# Fitting a nanobody to PGAM5

The starting design is a nanobody that sits across a helix and a neighboring strand of its target, the mitochondrial serine/threonine-protein phosphatase PGAM5. All complexes here are computer models, and every outcome is predicted from them rather than measured.

Target sequence: MKNDNRSPEFLLNAKKYDKASDAEKKKMDEEVKATATRHIILIRHGQYVMDSEKKNLTPLGREQAALVGKRLADSGLKFDGLVMSTMARATETAEIILERMPELKRISCSLLEEGPPYPPVPAVDHWKPPHSEFFSESARIESAFRRHIHRAPPSQKEDSHEIIVCHANVIRYFVCRYVPTSWLIC

Starting nanobody: EVQLQASGGGLVQAGGSLRLSCAASGSLSSYNVLAWYRQSPGKERELVAKSFNDYIRYADSVKGRFTISNDAAKNTVDLQMNSLKPEDTAVYYCNAYSYGTDSRPGPSKAVWGQGTQVTVSS

A model of the two together, with the target as the first chain:
């Protein structure tokens, strides 16, 4: 099953589309068709201090982020943007990566924050949040998916390489949502 | 729009000190990151020091020798440079930037100061 999540730029005038003839609808569909590819690079934040108030990266976590930044900078790819989760550990990871790409556009997005979109598999006996938390977190993370994981807008004529720095559960959700053949395991 | 002006560079002997200052034309409170970068001829611009969310990061090559600080009253971001080495010779740039947000997504806003030359002689 393929990802058919369209760019927000695809939101056609619904009234005009609903009233259009079949020929007009076909022309309108062609005008919003993607012609470029977005290459999304998902990066999990580095190791962090779980039992501190700020939950910043450990020294090892900062080294992990620096190595990723070096690898990306040395890849020969031209990156078009970076989006980071608002949580301290993800922001710190992203800022370390950005040291090698100081002019790269960047956005902070709270929809990318860590959370449990569904119960863990296998079950964790000492951790049983209420079911309402899974519902609300899955909705938030689905919103992040639709915001960031979509086909290129029609206005984009060249392929892009885009970086997202976030968290394990969010990445797992995105991968399973994008390639649904494995969603039962997620 | 905030404008940044770096100053305080000059010629200094190895082992000496300099204090760079980056004056802002307006408040820096809306910026997420304040930083100093440097660039030697034929090389890419590299981070020297950055401050974000009360956290400070230094390049490995300058740790223990350089200190970034800000002065809200003077609206400046300073870089104290001690124990200077010839390899610290570069043009130094200050930088401030803010992120877009998910409620107002848009390109990041970055402001760069004009550079100030630091030359360290042996």
């Amino acid at each position: 099953m393929k990802n058919d999540n369209r760019s927000p730029e695809f939101l056609l005038n619904a009234k005009k589309y609903d009233k259009a003839s079949d020929a007009e609808k076909k022309k309108m569909d062609e005008e919003v068709k993607a012609t470029a590819t977005r290459h999304i690079i998902l990066i999990r934040h580095g190791q962090y201090v779980m039992d501190s108030e700020k939950k910043n990266l450990t020294p090892l976590g900062r080294e992990q982020a620096a190595l990723v930044g070096k690898r990306l900078a040395d890849s020969g790819l031209k990156f078009d943007g970076l989006v980071m989760s608002t949580m301290a550990r993800a922001t710190e990871t992203a800022e370390i990566i950005l040291e090698r790409m100081p002019e790269l556009k960047r956005i902070s997005c709270s929809l990318l924050e860590e959370g449990p979109p569904y119960p863990p598999v296998p079950a964790v006996d000492h951790w049983k949040p209420p079911h309402s938390e899974f519902f609300s977190e899955s909705a938030r993370i689905e919103s992040a998916f639709r915001r960031h994981i979509h086909r290129a807008p029609p206005s984009q004529k060249e392929d892009s390489h885009e970086i997202i720095v976030c968290h394990a559960n969010v990445i797992r959700y995105f991968v399973c949502r994008y390639v649904p053949t494995s969603w039962l395991i997620c | 729009e905030v404008q940044l002006q770096a100053s305080g560079g000059g010629l200094v002997q190895a082992g000496g000190s300099l204090r760079l200052s980056c004056a802002a034309s307006g408040s820096l409170s809306s910026y997420n990151v304040l930083a100093w970068y440097r660039q030697s001829p034929g090389k890419e611009r590299e981070l020297v020091a950055k401050s974000f969310n009360d956290y400070i990061r230094y390049a490995d090559s300058v740790k223990g020798r350089f200190t970034i600080s800000n002065d809200a009253a003077k609206n400046t971001v300073d870089l104290q440079m001690n124990s200077l080495k010839p390899e610290d010779t570069a043009v130094y740039y200050c930088n401030a930037y803010s992120y877009g947000t998910d409620s107002r997504p848009g390109p990041s806003k970055a402001v760069w100061g004009q550079g100030t030359q630091v030359t360290v002689s042996s």

Residues are numbered sequentially along each chain, not by an antibody scheme. The binder's CDR2 loop sets Lys50, Phe52, Tyr55 and Arg57 against an acidic target helix bearing Glu92, Glu95 and Glu99. CDR3 follows the target strand from Arg106 to Cys109, while framework residues meet the target loop at Pro102 and Glu103. Each mutant is made from, and compared with, the parent sequence, meaning the best design so far.

## Around the acidic helix

What does Y97E do in CDR3?

Predicted affinity falls, and the parent sequence stays. Binder Tyr97 rests against target Glu95 and Arg106 and hydrogen-bonds to both, whereas the mutant cannot be placed reliably. A glutamate might suit the arginine, but repulsion from the nearby acid may outweigh that.

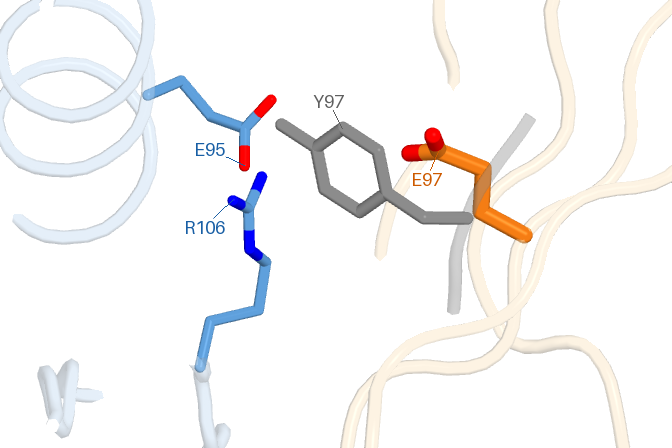
Y97E is shown beside target Glu95 and Arg106, with the old side chain gray, the new one orange and target residues blue. In every panel, a dashed line is a polar contact in that particular model; the text counts only contacts that most of the models share.

How does F52L/S108R fare, with replacements in both CDR2 and CDR3?

It ranks far worse, with no dependable pose. In the parent sequence, binder Phe52 covers target Glu92 and Glu95, while binder Ser108 lies against target Lys105 and Arg106 and bonds to the latter's backbone. Losing the flat ring could hurt, as could putting arginine beside basic residues, but the two effects cannot be separated.

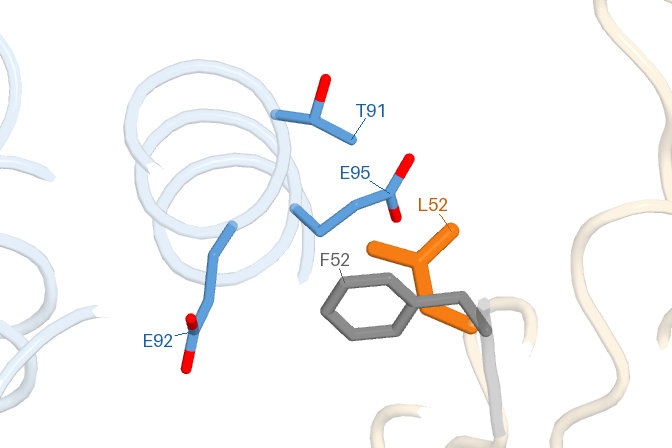
F52L is laid onto the parent sequence's pose near target Thr91, Glu92 and Glu95.

What comes of N53L/R57M in CDR2?

Predicted binding is essentially unchanged, and the pair is not kept. Binder Leu53 settles against target Thr91, which asparagine only grazes. Binder Met57 preserves the arginine's packing against target Ile96 but loses its contact with Glu99, including the salt bridge. Elsewhere, hydrogen bonds rearrange and framework contacts with target Pro102 disappear, so gains and losses may cancel.

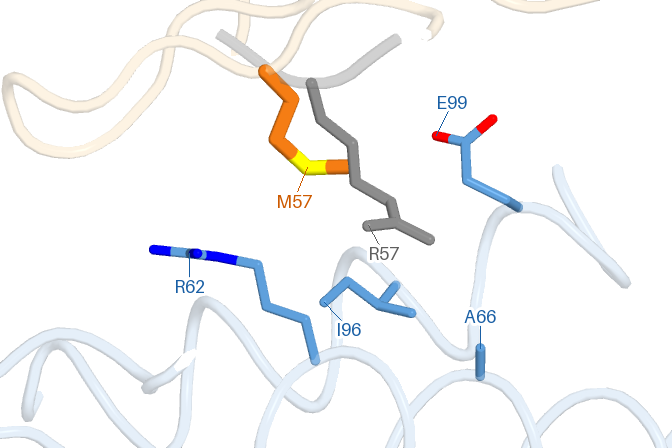
R57M appears with target Arg62, Ala66, Ile96 and Glu99.

What if F52H puts a different ring in CDR2?

The mutant is a poorer predicted binder. Its placement is uncertain, so histidine's contacts are unknown. Binder Phe52 probably offers a broad nonpolar face to the carbon stems of target Glu92 and Glu95, which a smaller, more polar ring would match less well.

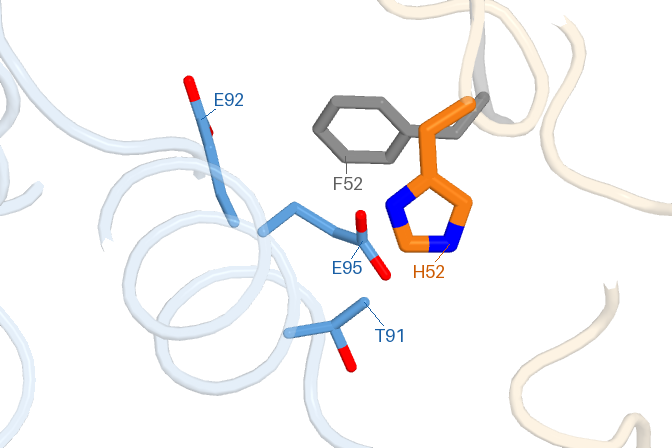
F52H is overlaid on the parent sequence's pose with target Thr91, Glu92 and Glu95.

How does CDR1 respond to V33F?

Predicted binding is much weaker. Binder Val33 only brushes target Glu95, and with phenylalanine no convincing pose emerges. The ring may be too large for the space, since a light contact need not mean there is room to grow.

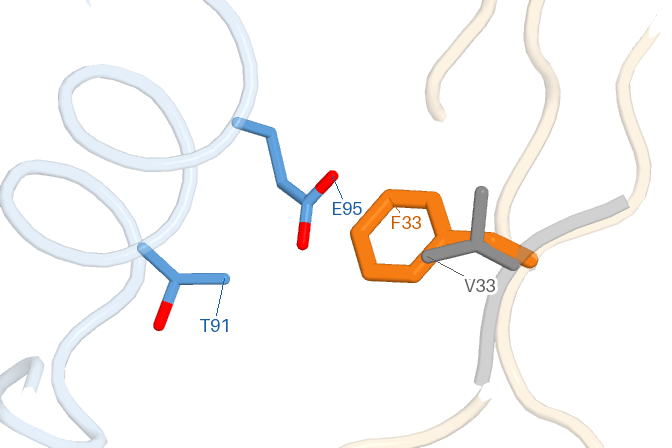
V33F is superimposed on the parent sequence's pose beside target Thr91 and Glu95.

What happens with Y97V in CDR3?

Predicted affinity rises sharply, and this mutant becomes the parent sequence. Binder Val97 still leans on target Arg106, though it gives up the tyrosine's hydrogen bonds and its contact with target Glu95. Binder Trp112 gains packing and a hydrogen bond with target Glu103, while binder Lys50 comes near the like charge of Arg106. A compact, uncharged side chain may let the surrounding surfaces fit better, which would also account for the contrast with glutamate.

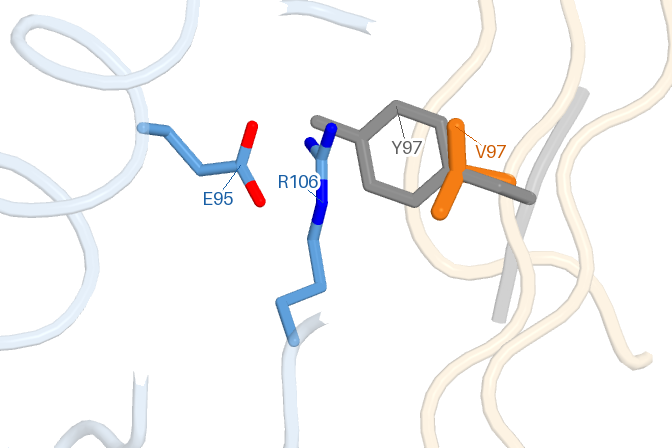
Y97V is shown with target Glu95 and Arg106.

## The strand and the helix beside it

What is the effect of Y99T/S108R, both in CDR3?

Predicted binding is greatly reduced, and the mutant has no trustworthy pose. Binder Tyr99 spans target Met84, Glu95, Arg106 and Ser108 and hydrogen-bonds to Glu95, a reach threonine probably lacks. The other replacement removes the binder serine that bonds to the backbone of target Arg106. S108R has now featured in two large losses, though neither isolates it.

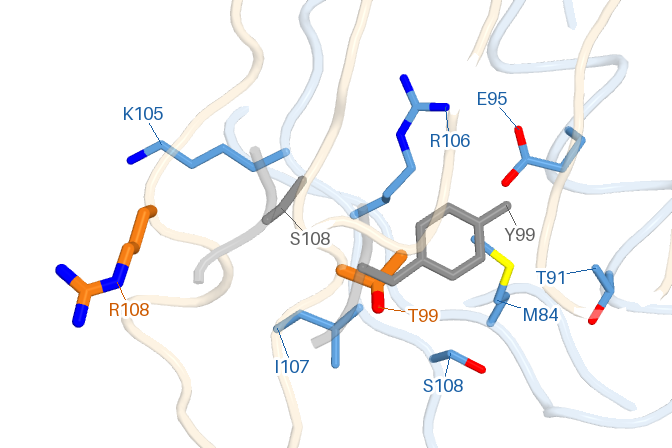
Y99T/S108R is drawn among target Met84, Thr91, Glu95, Lys105, Arg106, Ile107 and Ser108.

Where does R57L/D102T rank, with a charge removed from each of CDR2 and CDR3?

It ranks far worse, and its position on the target is unresolved. In the parent sequence, binder Arg57 lies across target Ile96 and pairs with Glu99. Binder Asp102 touches target Cys109, hydrogen-bonds to Ser110 and forms a salt bridge with Arg147. Neutral replacements cannot make those bridges, and either change could be responsible.

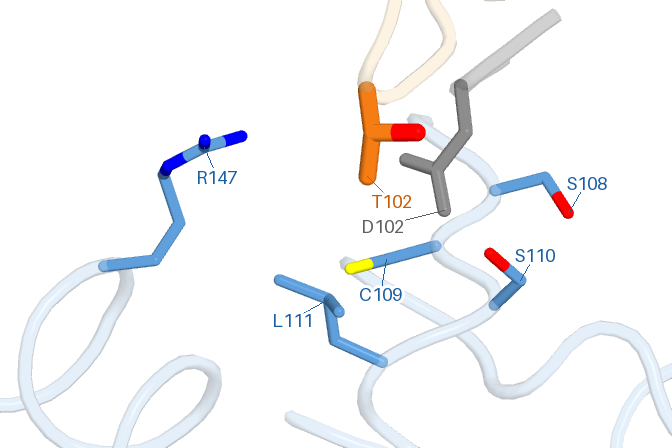
D102T appears with target Ser108, Cys109, Ser110, Leu111 and Arg147.

And R57H, as a single replacement?

Predicted affinity falls steeply. Binder His57 touches and hydrogen-bonds to target Glu99, but the salt bridge and the packing against target Ile96 are gone. Binder Tyr99 also stops packing against target Glu95. Since the tolerated methionine mutant still reaches Ile96, a long, flexible side chain may matter as much as charge, although N53L clouds that comparison.

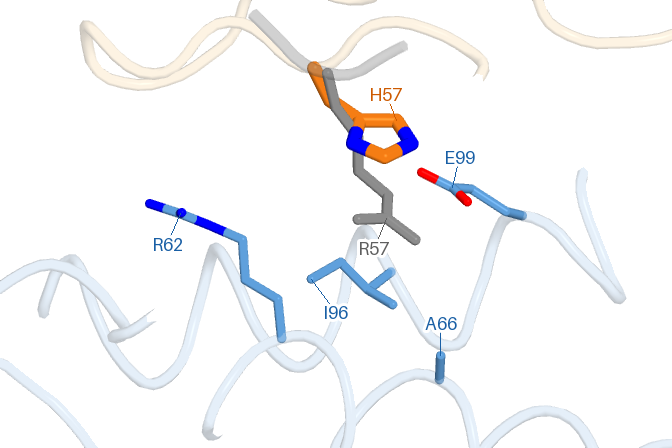
R57H is shown near target Arg62, Ala66, Ile96 and Glu99.

What does Y99M/G100N do where CDR3 meets the strand?

Predicted binding is weaker. Binder Met99 retains packing against target Met84, Glu95 and Arg106, but loses the tyrosine's hydrogen bond and its contact with target Ser108. Binder Gly100 pairs backbone to backbone with that serine, whereas asparagine hardly reaches it. Either lost bond may contribute, despite a new salt bridge from binder Lys50 to target Glu99.

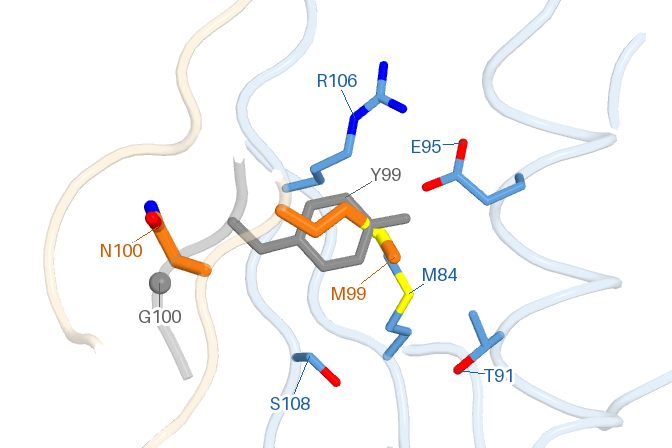
Y99M/G100N is pictured with target Met84, Thr91, Glu95, Arg106 and Ser108.

How does Y99E compare?

It ranks about level with the parent sequence, which is retained. Of the tyrosine's partners, the new glutamate touches only target Arg106, and the nanobody shifts. Binder Asn32, Phe52 and Asn53 pick up target Ser108, Met84 and Thr86, respectively, while binder Leu47 and Lys50 lose contacts on the helix. The altered pose may compensate for the missing ring.

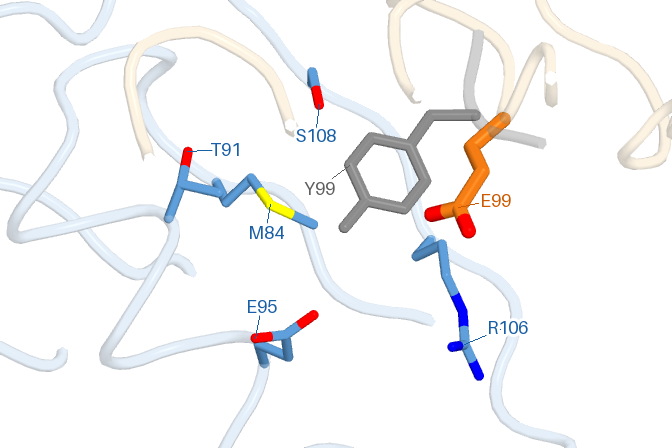
Y99E is drawn beside target Met84, Thr91, Glu95, Arg106 and Ser108.

## The target loops and the rim of the site

What follows from D54Y in CDR2?

Predicted binding is reduced. Binder Tyr54 lies against target Lys54, which the aspartate scarcely touches, and binder Lys50 is no longer close to target Arg106. Both changes look helpful, so the contacts do not explain the result.

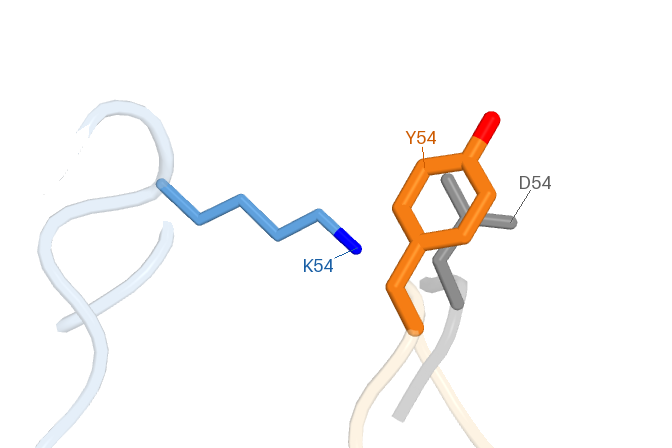
D54Y appears next to target Lys54.

What does A110N change, late in CDR3?

Predicted binding is stronger, and the replacement joins Y97V in the parent sequence. Binder Ala110 has no lasting contact with the target, while asparagine hydrogen-bonds to the backbone of target Pro102. That amide plausibly adds an anchor on the loop, even though binder Tyr55 and Ser108 lose packing against target Asn56 and Lys105, respectively.

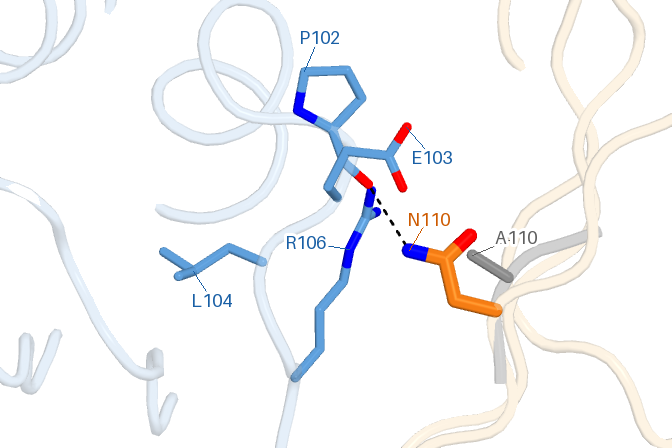
A110N is shown with target Pro102, Glu103, Leu104 and Arg106.

How does Y55K/N95W perform, spanning CDR2 and CDR3?

This mutant is a better predicted binder, and both replacements are carried forward. Binder Tyr55 contacts target Arg62 and Glu92; lysine leaves Arg62, stays against Glu92 and hydrogen-bonds to target Asn56. Binder Asn95 has no regular partner, but tryptophan covers target Pro102 and Arg106, both chemically suited to an aromatic face. Binder Arg45 and Lys50 lose their respective salt bridges to target Glu103 and Glu95. This comparison alone cannot credit either replacement.

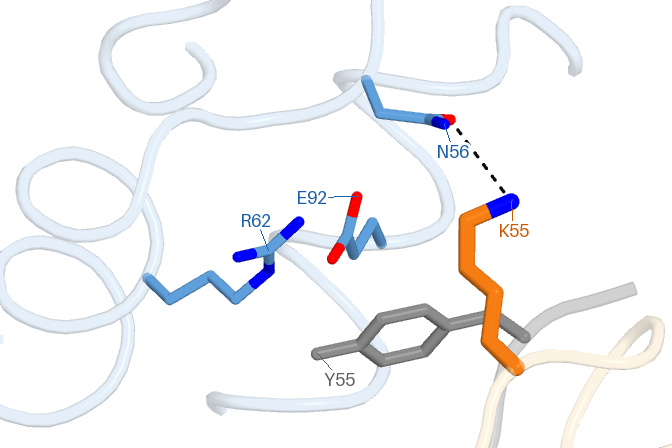
Y55K is pictured with target Asn56, Arg62 and Glu92.

What happens when W95N restores the asparagine and leaves binder Lys55 in place?

Predicted affinity falls, so tryptophan stays. Its packing against target Pro102 and Arg106 vanishes, as does the backbone bond between binder Gly100 and target Ser108. The salt bridges from binder Arg45 and Lys50 return but apparently do not compensate. This isolates a benefit from binder Trp95, while the value of Lys55 remains open.

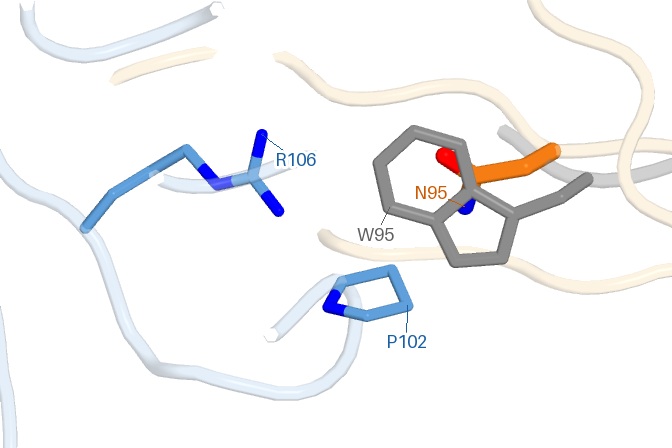
W95N appears beside target Pro102 and Arg106.

What about Y99Q in CDR3?

It ranks worse and is not kept. Binder Tyr99 here rests on target Met84 and Arg106 and hydrogen-bonds to Glu95, whereas glutamine holds only Arg106. Binder Ser108 also loses its packing against target Lys105. In this pose, tyrosine seems useful because it combines a broad ring with a distant hydroxyl.

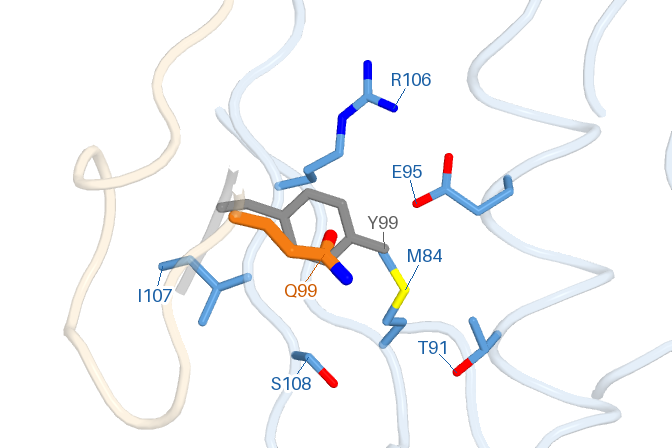
Y99Q is shown among target Met84, Thr91, Glu95, Arg106, Ile107 and Ser108.

## The whole interface

The best design overall carries Y55K/N95W/Y97V/A110N. It ranks far better than the starting nanobody, and its interface is predicted with confidence.

Final nanobody: EVQLQASGGGLVQAGGSLRLSCAASGSLSSYNVLAWYRQSPGKERELVAKSFNDKIRYADSVKGRFTISNDAAKNTVDLQMNSLKPEDTAVYYCWAVSYGTDSRPGPSKNVWGQGTQVTVSS

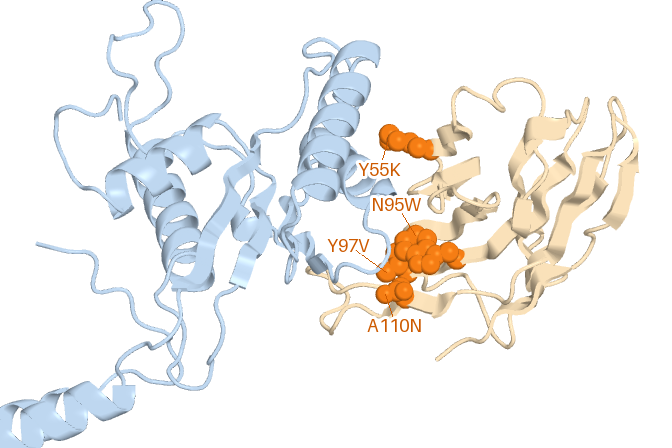
The final complex shows the target in pale blue and the binder in pale orange, with side chains that differ from the start as orange spheres.

So what does PGAM5 want from a binder?

Around target Pro102 and Arg106, the predictions favor a large aromatic side chain at binder position 95 and a small nonpolar one at 97. They also favor asparagine at binder position 110, although its hydrogen bond is not among the final model's steady contacts.

On the acidic helix, they favor binder Phe52 and a long side chain at 57, where arginine reaches both target Ile96 and Glu99. Along the strand, the best design keeps binder Tyr99, together with Gly100, Asp102 and Ser108. Those three bond to the target's backbone, but are tested only in paired replacements.

The predictions argue against a bulky ring at binder position 33, glutamate at 97, histidine at 52 or 57, tyrosine at 54 and glutamine at 99. Even on this highly charged surface, they can favor well-fitted packing at the cost of a hydrogen bond or salt bridge.